# A minibinder against a cyanobacterial 2'-5' RNA ligase family protein

The target was a 2'-5' RNA ligase family protein from Cyanophyceae.

Target sequence: MSQSSAPLVLTLKLDGHSFDRFNSLRQQHFPPERNFLPAHITLFHALPSQHERSICHTLQEVCSQTSVLPLIFPTLRCLGNGVAIEVESSELLQIHQDLAYRWKNWLTPQDRQRYRSHITIQNKVSPEQARQLYDRLLPEWQLQQGQGEGLLLWYYKGGPWELVQEFGFSQTNNANK

Starting binder sequence: SSEEIDALIDEALESGYFDADGMDDAVEFLLREMNAFLRAGGRFTPRQQAWYEFFQFMRRVIRRR

Predicted structure:
Amino acid sequence: MSQSSAPLVLTLKLDGHSFDRFNSLRQQHFPPERNFLPAHITLFHALPSQHERSICHTLQEVCSQTSVLPLIFPTLRCLGNGVAIEVESSELLQIHQDLAYRWKNWLTPQDRQRYRSHITIQNKVSPEQARQLYDRLLPEWQLQQGQGEGLLLWYYKGGPWELVQEFGFSQTNNANK
Amino acid sequence: SSEEIDALIDEALESGYFDADGMDDAVEFLLREMNAFLRAGGRFTPRQQAWYEFFQFMRRVIRRR
């Protein structure tokens, strides 16, 4: 395999209820002809595929020692050309920080930016359309809670992503053993 | 101008323009602007050069599919 040049994307696996709700919003509001992805929470956008084996080894190590993460979805954010759900979790930030430190020599300019966790439900629309959706949804938005259940690694292909591997977090039973 | 290139990158970061969902449009837009800057005789700073190379790489990935 001389040319695996597709960069790797790392996302957080949402619990099923949160995924269903937010993916439904994405299906409703993301332009359908441009909507190649389900709802997702990205940690890293373009990790180097030449280090895939090392990345998978690190992910297995970290995830096997990580319990299911609490998440809060407190509000929405208006992007320039869309709308996102803000995600808060100190546990997720800790994981991101640990991985960013371990992979610091491999990070792209995008992945070196300050990490602000979110779920995009709309993009690729006019700023006016984004503002209209934001203004319609925000008054009815109730603070919600959910869980991160693991990490998902993908190949970035410019359209739909291709799953490489899922890495599950430990359930609460591990804490009682 | 160099300051305008930095401002475009900073605005895109703040607005989520580089989100995975918008990366294909962002790459085409920013490379067009950055190439125009070079054609006008501009020279990139090290930060701008790093972003330029990243955008060129991502464009190759997106177009190859």

All structures and effects on binding described here were computed, not measured.

## Helix 3 and the loop after helix 1

The first mutant changed M to R at position 58 in binder helix 3, where methionine lay against target P7 and Y156. Its predicted affinity came out far behind that of the reference (the best design so far, here the starting one). No reliable bound arrangement emerged, perhaps because this largely nonpolar patch could not accommodate a charge.

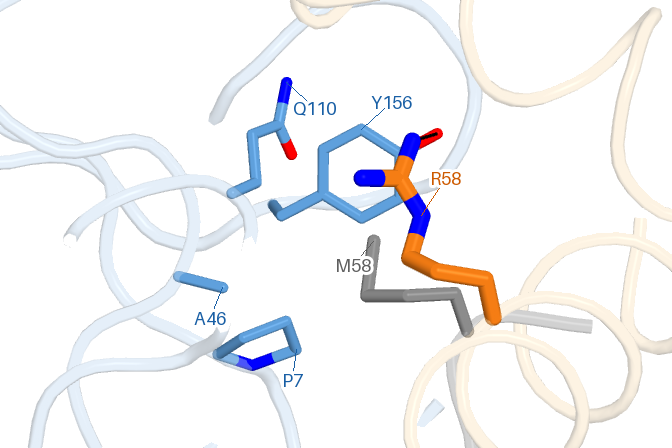
M to R at position 58 near target P7 and Y156, with the old side chain gray, the new one orange and target residues blue. Dashes in these pictures mark polar contacts in a single prediction; only those that persist from model to model count as bonds in the text.

The next mutant combined F to Y at loop position 18 with I to V at helix 3 position 62. The F18 backbone had hydrogen-bonded to target Q110, and I62 had rested on target Y156. With both substitutions in place, modelled binding was much worse. The backbone bond survived, but V62 only grazed target Y156 and G158. Looser packing may have contributed, although neither substitution was tested alone.

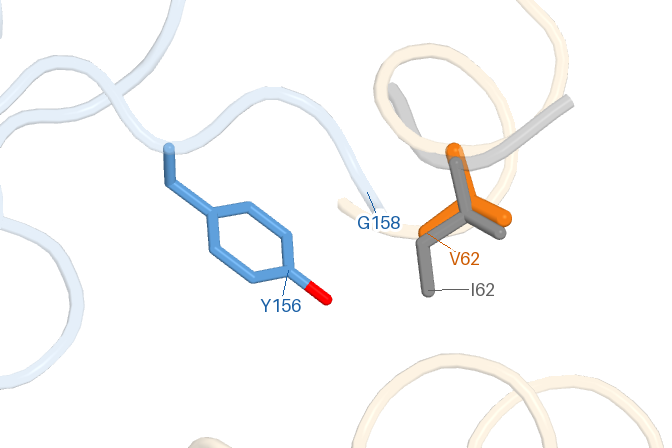
I to V at position 62, with target Y156 and G158.

Binder V61 touched target P7 and Y156. Once V to E at position 61 was introduced, the binder was predicted to weaken. Glutamate kept only the P7 contact, suggesting that the aromatic ring preferred a nonpolar neighbour.

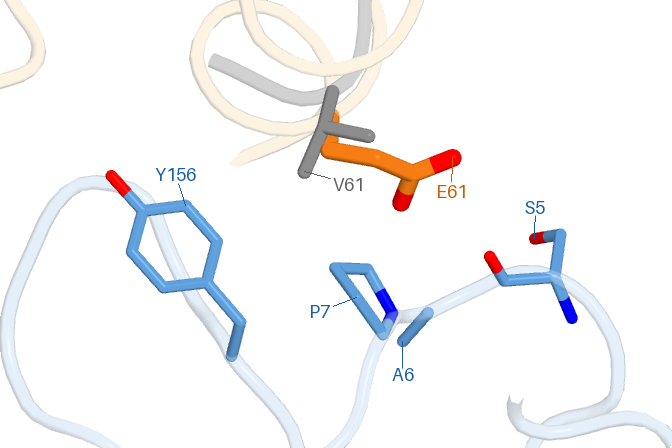
V to E at position 61, with target P7 and Y156.

D to Y at loop position 21 replaced an aspartate that formed a salt bridge with target R26, touched F30 and N123, and bonded to K124 through its backbone. The computed result was a large loss of binding. Tyrosine lay instead against target F36, L37 and G159, while binder I62 left target Y156. Losing the charge pair probably mattered.

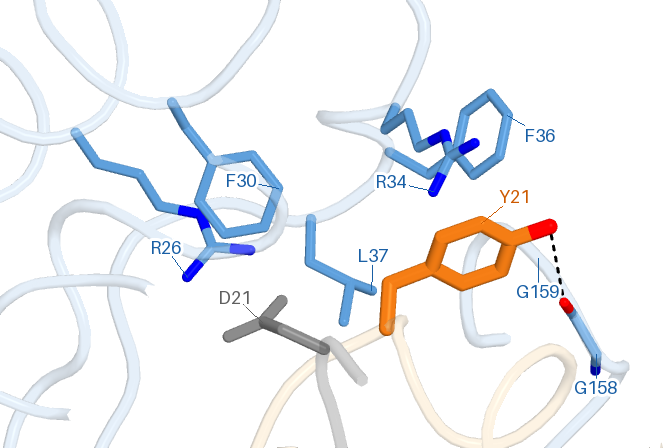
D to Y at position 21, with target R26, F30, F36 and L37.

F to L at position 54 came with R to D at position 65. Binder F54 had covered target T108, P109 and Q110, and R65 had touched target G158. Predicted affinity was near parity, and the reference was kept. Leucine retained T108 and P109, D65 had no lasting partner, and binder A50 met target P109. Leucine may have preserved enough packing, or opposing effects may have cancelled.

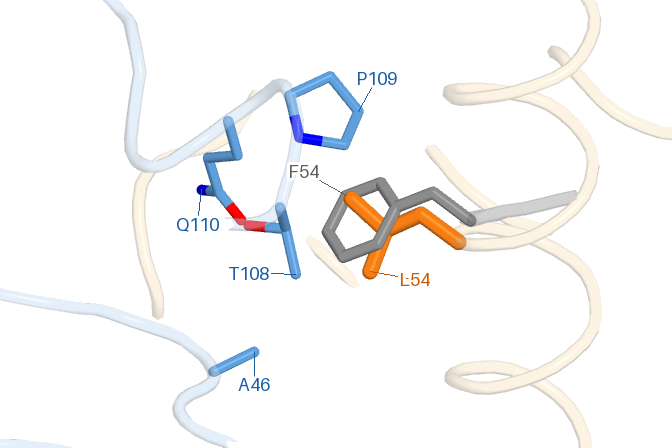
F to L at position 54, with target T108, P109 and Q110.

W to Y at position 51 shrank a ring system that spanned target P109, Q110 and Q113. This mutant was expected to bind less tightly. Tyrosine kept P109 and hydrogen-bonded to Q113, which apparently did not make up for tryptophan's broader surface.

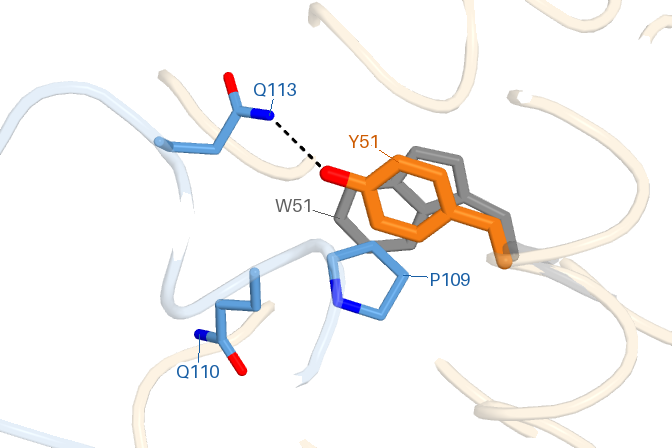
W to Y at position 51, with target P109, Q110 and Q113.

## The loop and the start of helix 2

A to L at position 20 was paired with D to E at position 24. Binder A20 had touched target W161, while D24 had formed salt bridges with target R34 and K124. Set against the reference, computed affinity fell behind. Leucine added target V9, H45 and Y156, but E24 found no steady partner and binder D25 lost its bridge to target K124. The lost charge pairs may have outweighed the added packing.

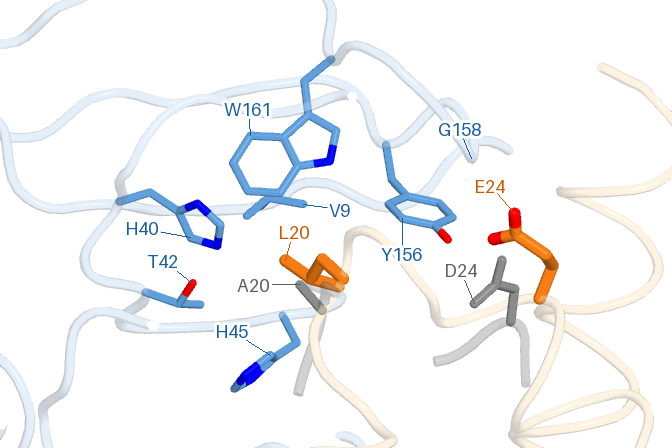
A to L at position 20 and D to E at position 24, with target V9, H45, Y156 and W161.

A to H at position 20 again replaced the alanine beside target W161. With histidine in place, the binder was modelled to bind better, and it became the reference. The ring nestled among target V9, H45, Y156 and W161 and hydrogen-bonded to the H45 backbone. Filling this pocket probably outweighed the loss of a hydrogen bond between binder D19 and target T120.

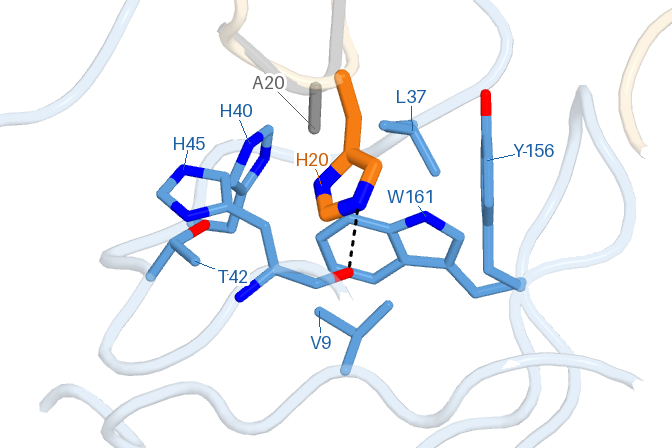
A to H at position 20, with target V9, H45, Y156 and W161.

D to Q at position 25 neutralized a helix 2 residue that bridged to target R34 and K124. The binder became weaker in the prediction. Glutamine merely leaned on K124, suggesting that these basic partners called for a negative charge.

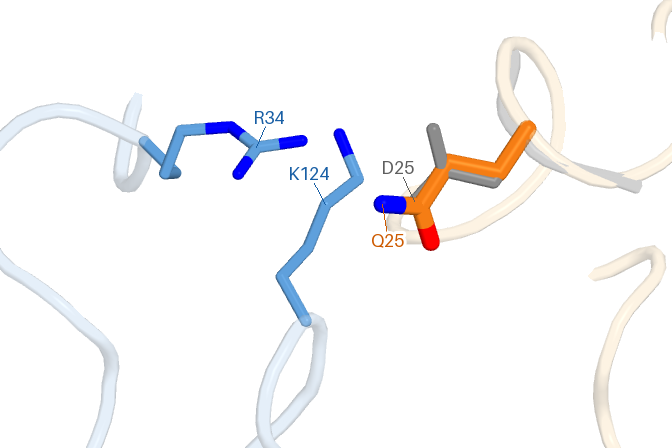
D to Q at position 25, with target R34 and K124.

H to Y at position 20 enlarged the ring held among target V9, H45, Y156 and W161. The modelled result was a steep loss of binding. Tyrosine kept the same partners and the bond to the H45 backbone, so its contacts did not explain the drop. Binder I62 lost target G158, possibly because the bulkier ring shifted the binder.

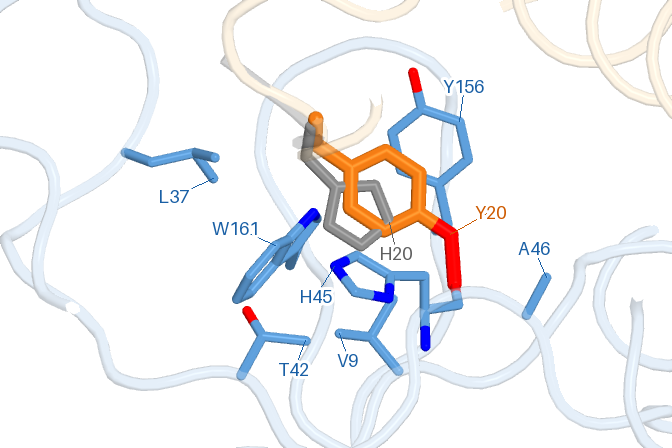
H to Y at position 20, with target V9, H45, Y156 and W161.

## The C terminus and the aspartate cluster

R to D at position 65, now alone, reversed the charge of the binder's last residue, which in this reference touched target K157 and G158. Predicted affinity fell. Aspartate kept K157 and hydrogen-bonded to the G158 backbone, but binder I62 lost its contact with G158, a possible source of the cost.

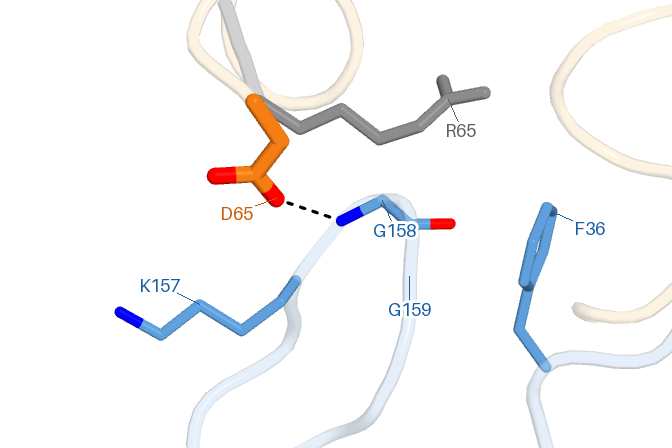
R to D at position 65, with target K157 and G158.

D to Y at position 21 recurred alongside binder H20, removing the aspartate that paired with target R26 and touched F30 and N123. The mutant was expected to bind far less tightly. Tyrosine hydrogen-bonded to target R34 and met F36 and K124, while binder D24 lost its salt bridge and binder I62 its packing. The disruption seemed to spread well beyond the missing R26 pair.

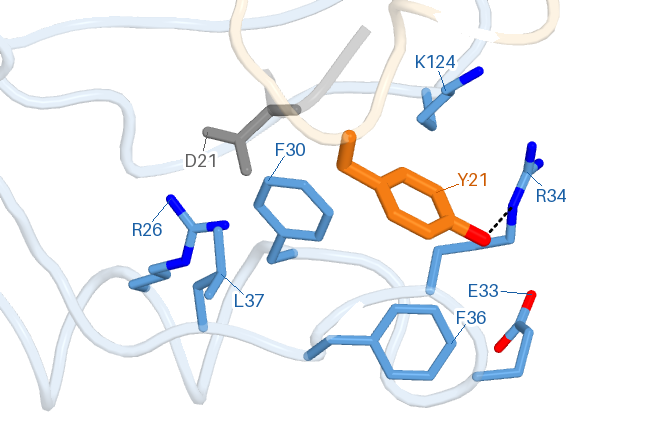
D to Y at position 21, with target R26, R34, F36 and K124.

R to E at position 65 replaced the arginine beside target K157 and G158. Computed affinity came out about even, and the reference stood. Glutamate made no persistent contact, so the arginine's contacts appeared dispensable, and negative charge alone could not explain the aspartate result.

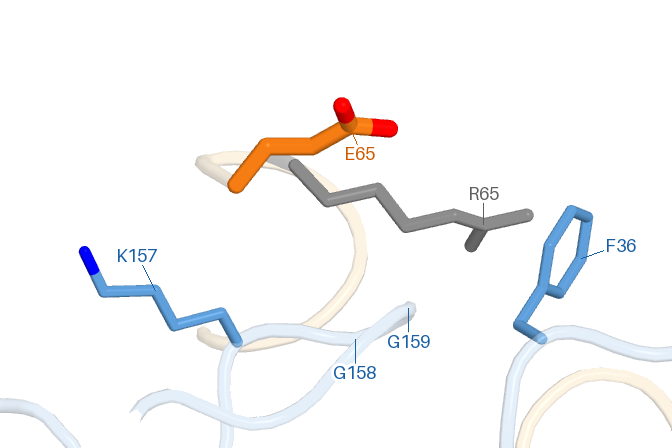
R to E at position 65, with target K157 and G158.

D to T at loop position 19 removed a carboxylate that hydrogen-bonded to target H118. With threonine in place, predicted binding was worse. It only brushed target H45, Q110, H118 and N123, probably lacking the reach or charge to keep the bond.

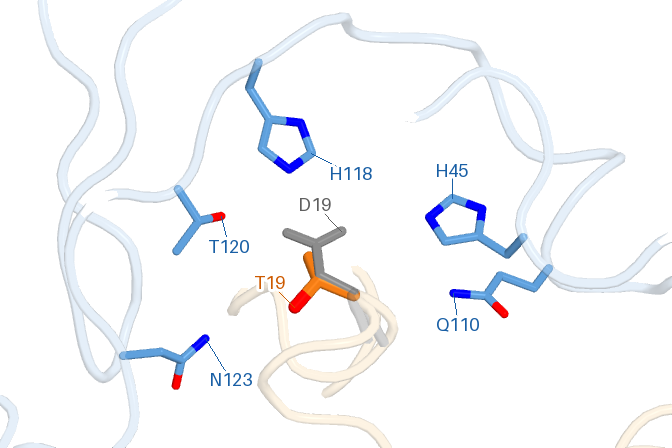
D to T at position 19, with target H45, Q110, H118 and N123.

Binder D24 formed a salt bridge with target K124. Once D to S at position 24 was introduced, the modelled binder became much weaker. It could not be placed on the target with confidence, hinting that the aspartate helped to anchor helix 2.

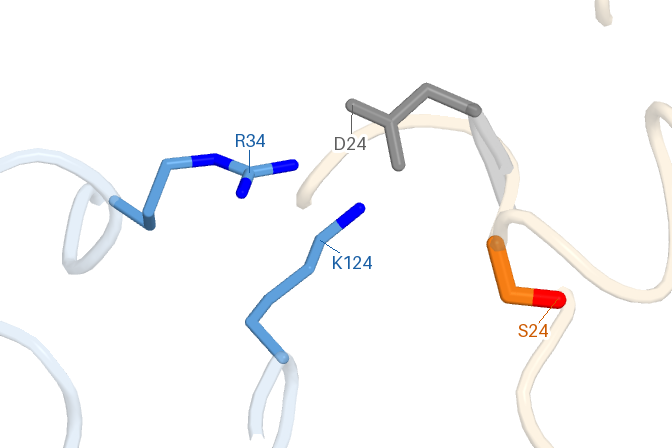
D to S at position 24, laid onto the reference's pose, with target R34 and K124.

D to Y at position 24 exchanged the same partner of target K124 for an aromatic ring. A large loss of binding was predicted. Tyrosine found no stable contact, and binder D19 lost its bond to target H118. Together with serine and, less cleanly, glutamate, this suggested that both charge and length mattered here.

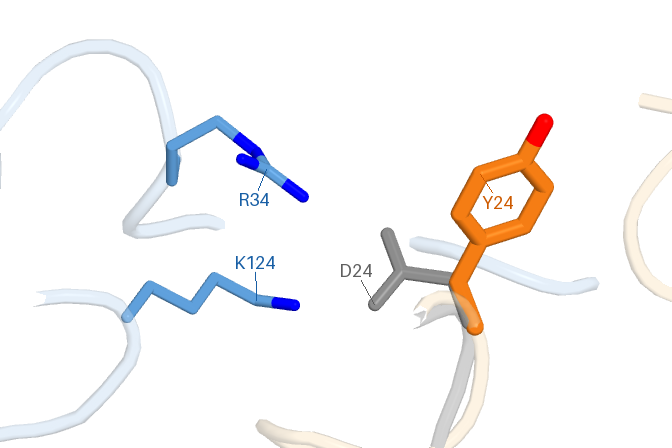
D to Y at position 24, with target R34 and K124.

## Around target Q110

F to Y at position 54 added a hydroxyl to the ring lying over target T108, P109 and Q110. Predicted affinity rose, and the substitution joined H20 in the reference. Tyrosine kept those contacts, reached target A46 and hydrogen-bonded to Q110, probably benefiting from a polar bond that cost no packing.

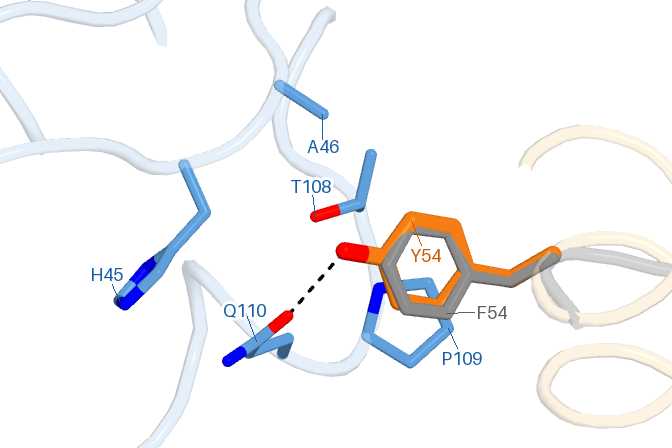
F to Y at position 54, with target A46, T108, P109 and Q110.

F to L at position 18 came with R to E at position 47. Binder F18 had bonded to target Q110 through its backbone, while binder R47, in helix 3, had no steady target contact. The mutant was expected to bind more tightly, and both substitutions were kept. L18 preserved the backbone bond and E47 remained unengaged, so the contacts neither explained the gain nor singled out either substitution.

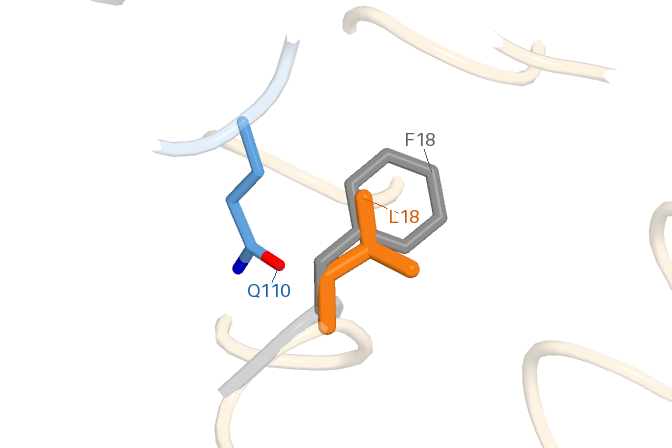
F to L at position 18, with target Q110.

## What the target asked of a binder

The best design carried L18, H20, E47 and Y54. It had a confidently modelled interface and was predicted to bind far better than the start.

Final binder sequence: SSEEIDALIDEALESGYLDHDGMDDAVEFLLREMNAFLRAGGRFTPEQQAWYEYFQFMRRVIRRR

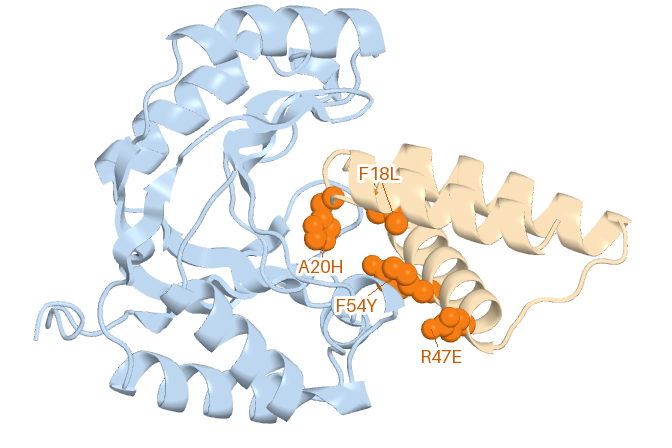
The final complex, with the target pale blue, the binder pale orange and side chains that differ from the start as orange spheres.

The predictions favored aspartates at binder positions 19, 21, 24 and 25, facing target H118, R26, K124 and the R34/K124 pair, respectively. At position 20, histidine suited the target pocket of V9, H45, Y156 and W161 better than alanine or tyrosine. In helix 3, they favored W51 and Y54 over the target surface around P109 and Q110, and nonpolar side chains at 58, 61 and probably 62 against the target's P7/Y156 patch. Position 65 tolerated glutamate, although aspartate alone fared worse.

The substitutions to avoid, on these predictions, were those that neutralized the aspartate cluster, put tyrosine at positions 20, 21 or 24, or introduced a charge at 58 or 61.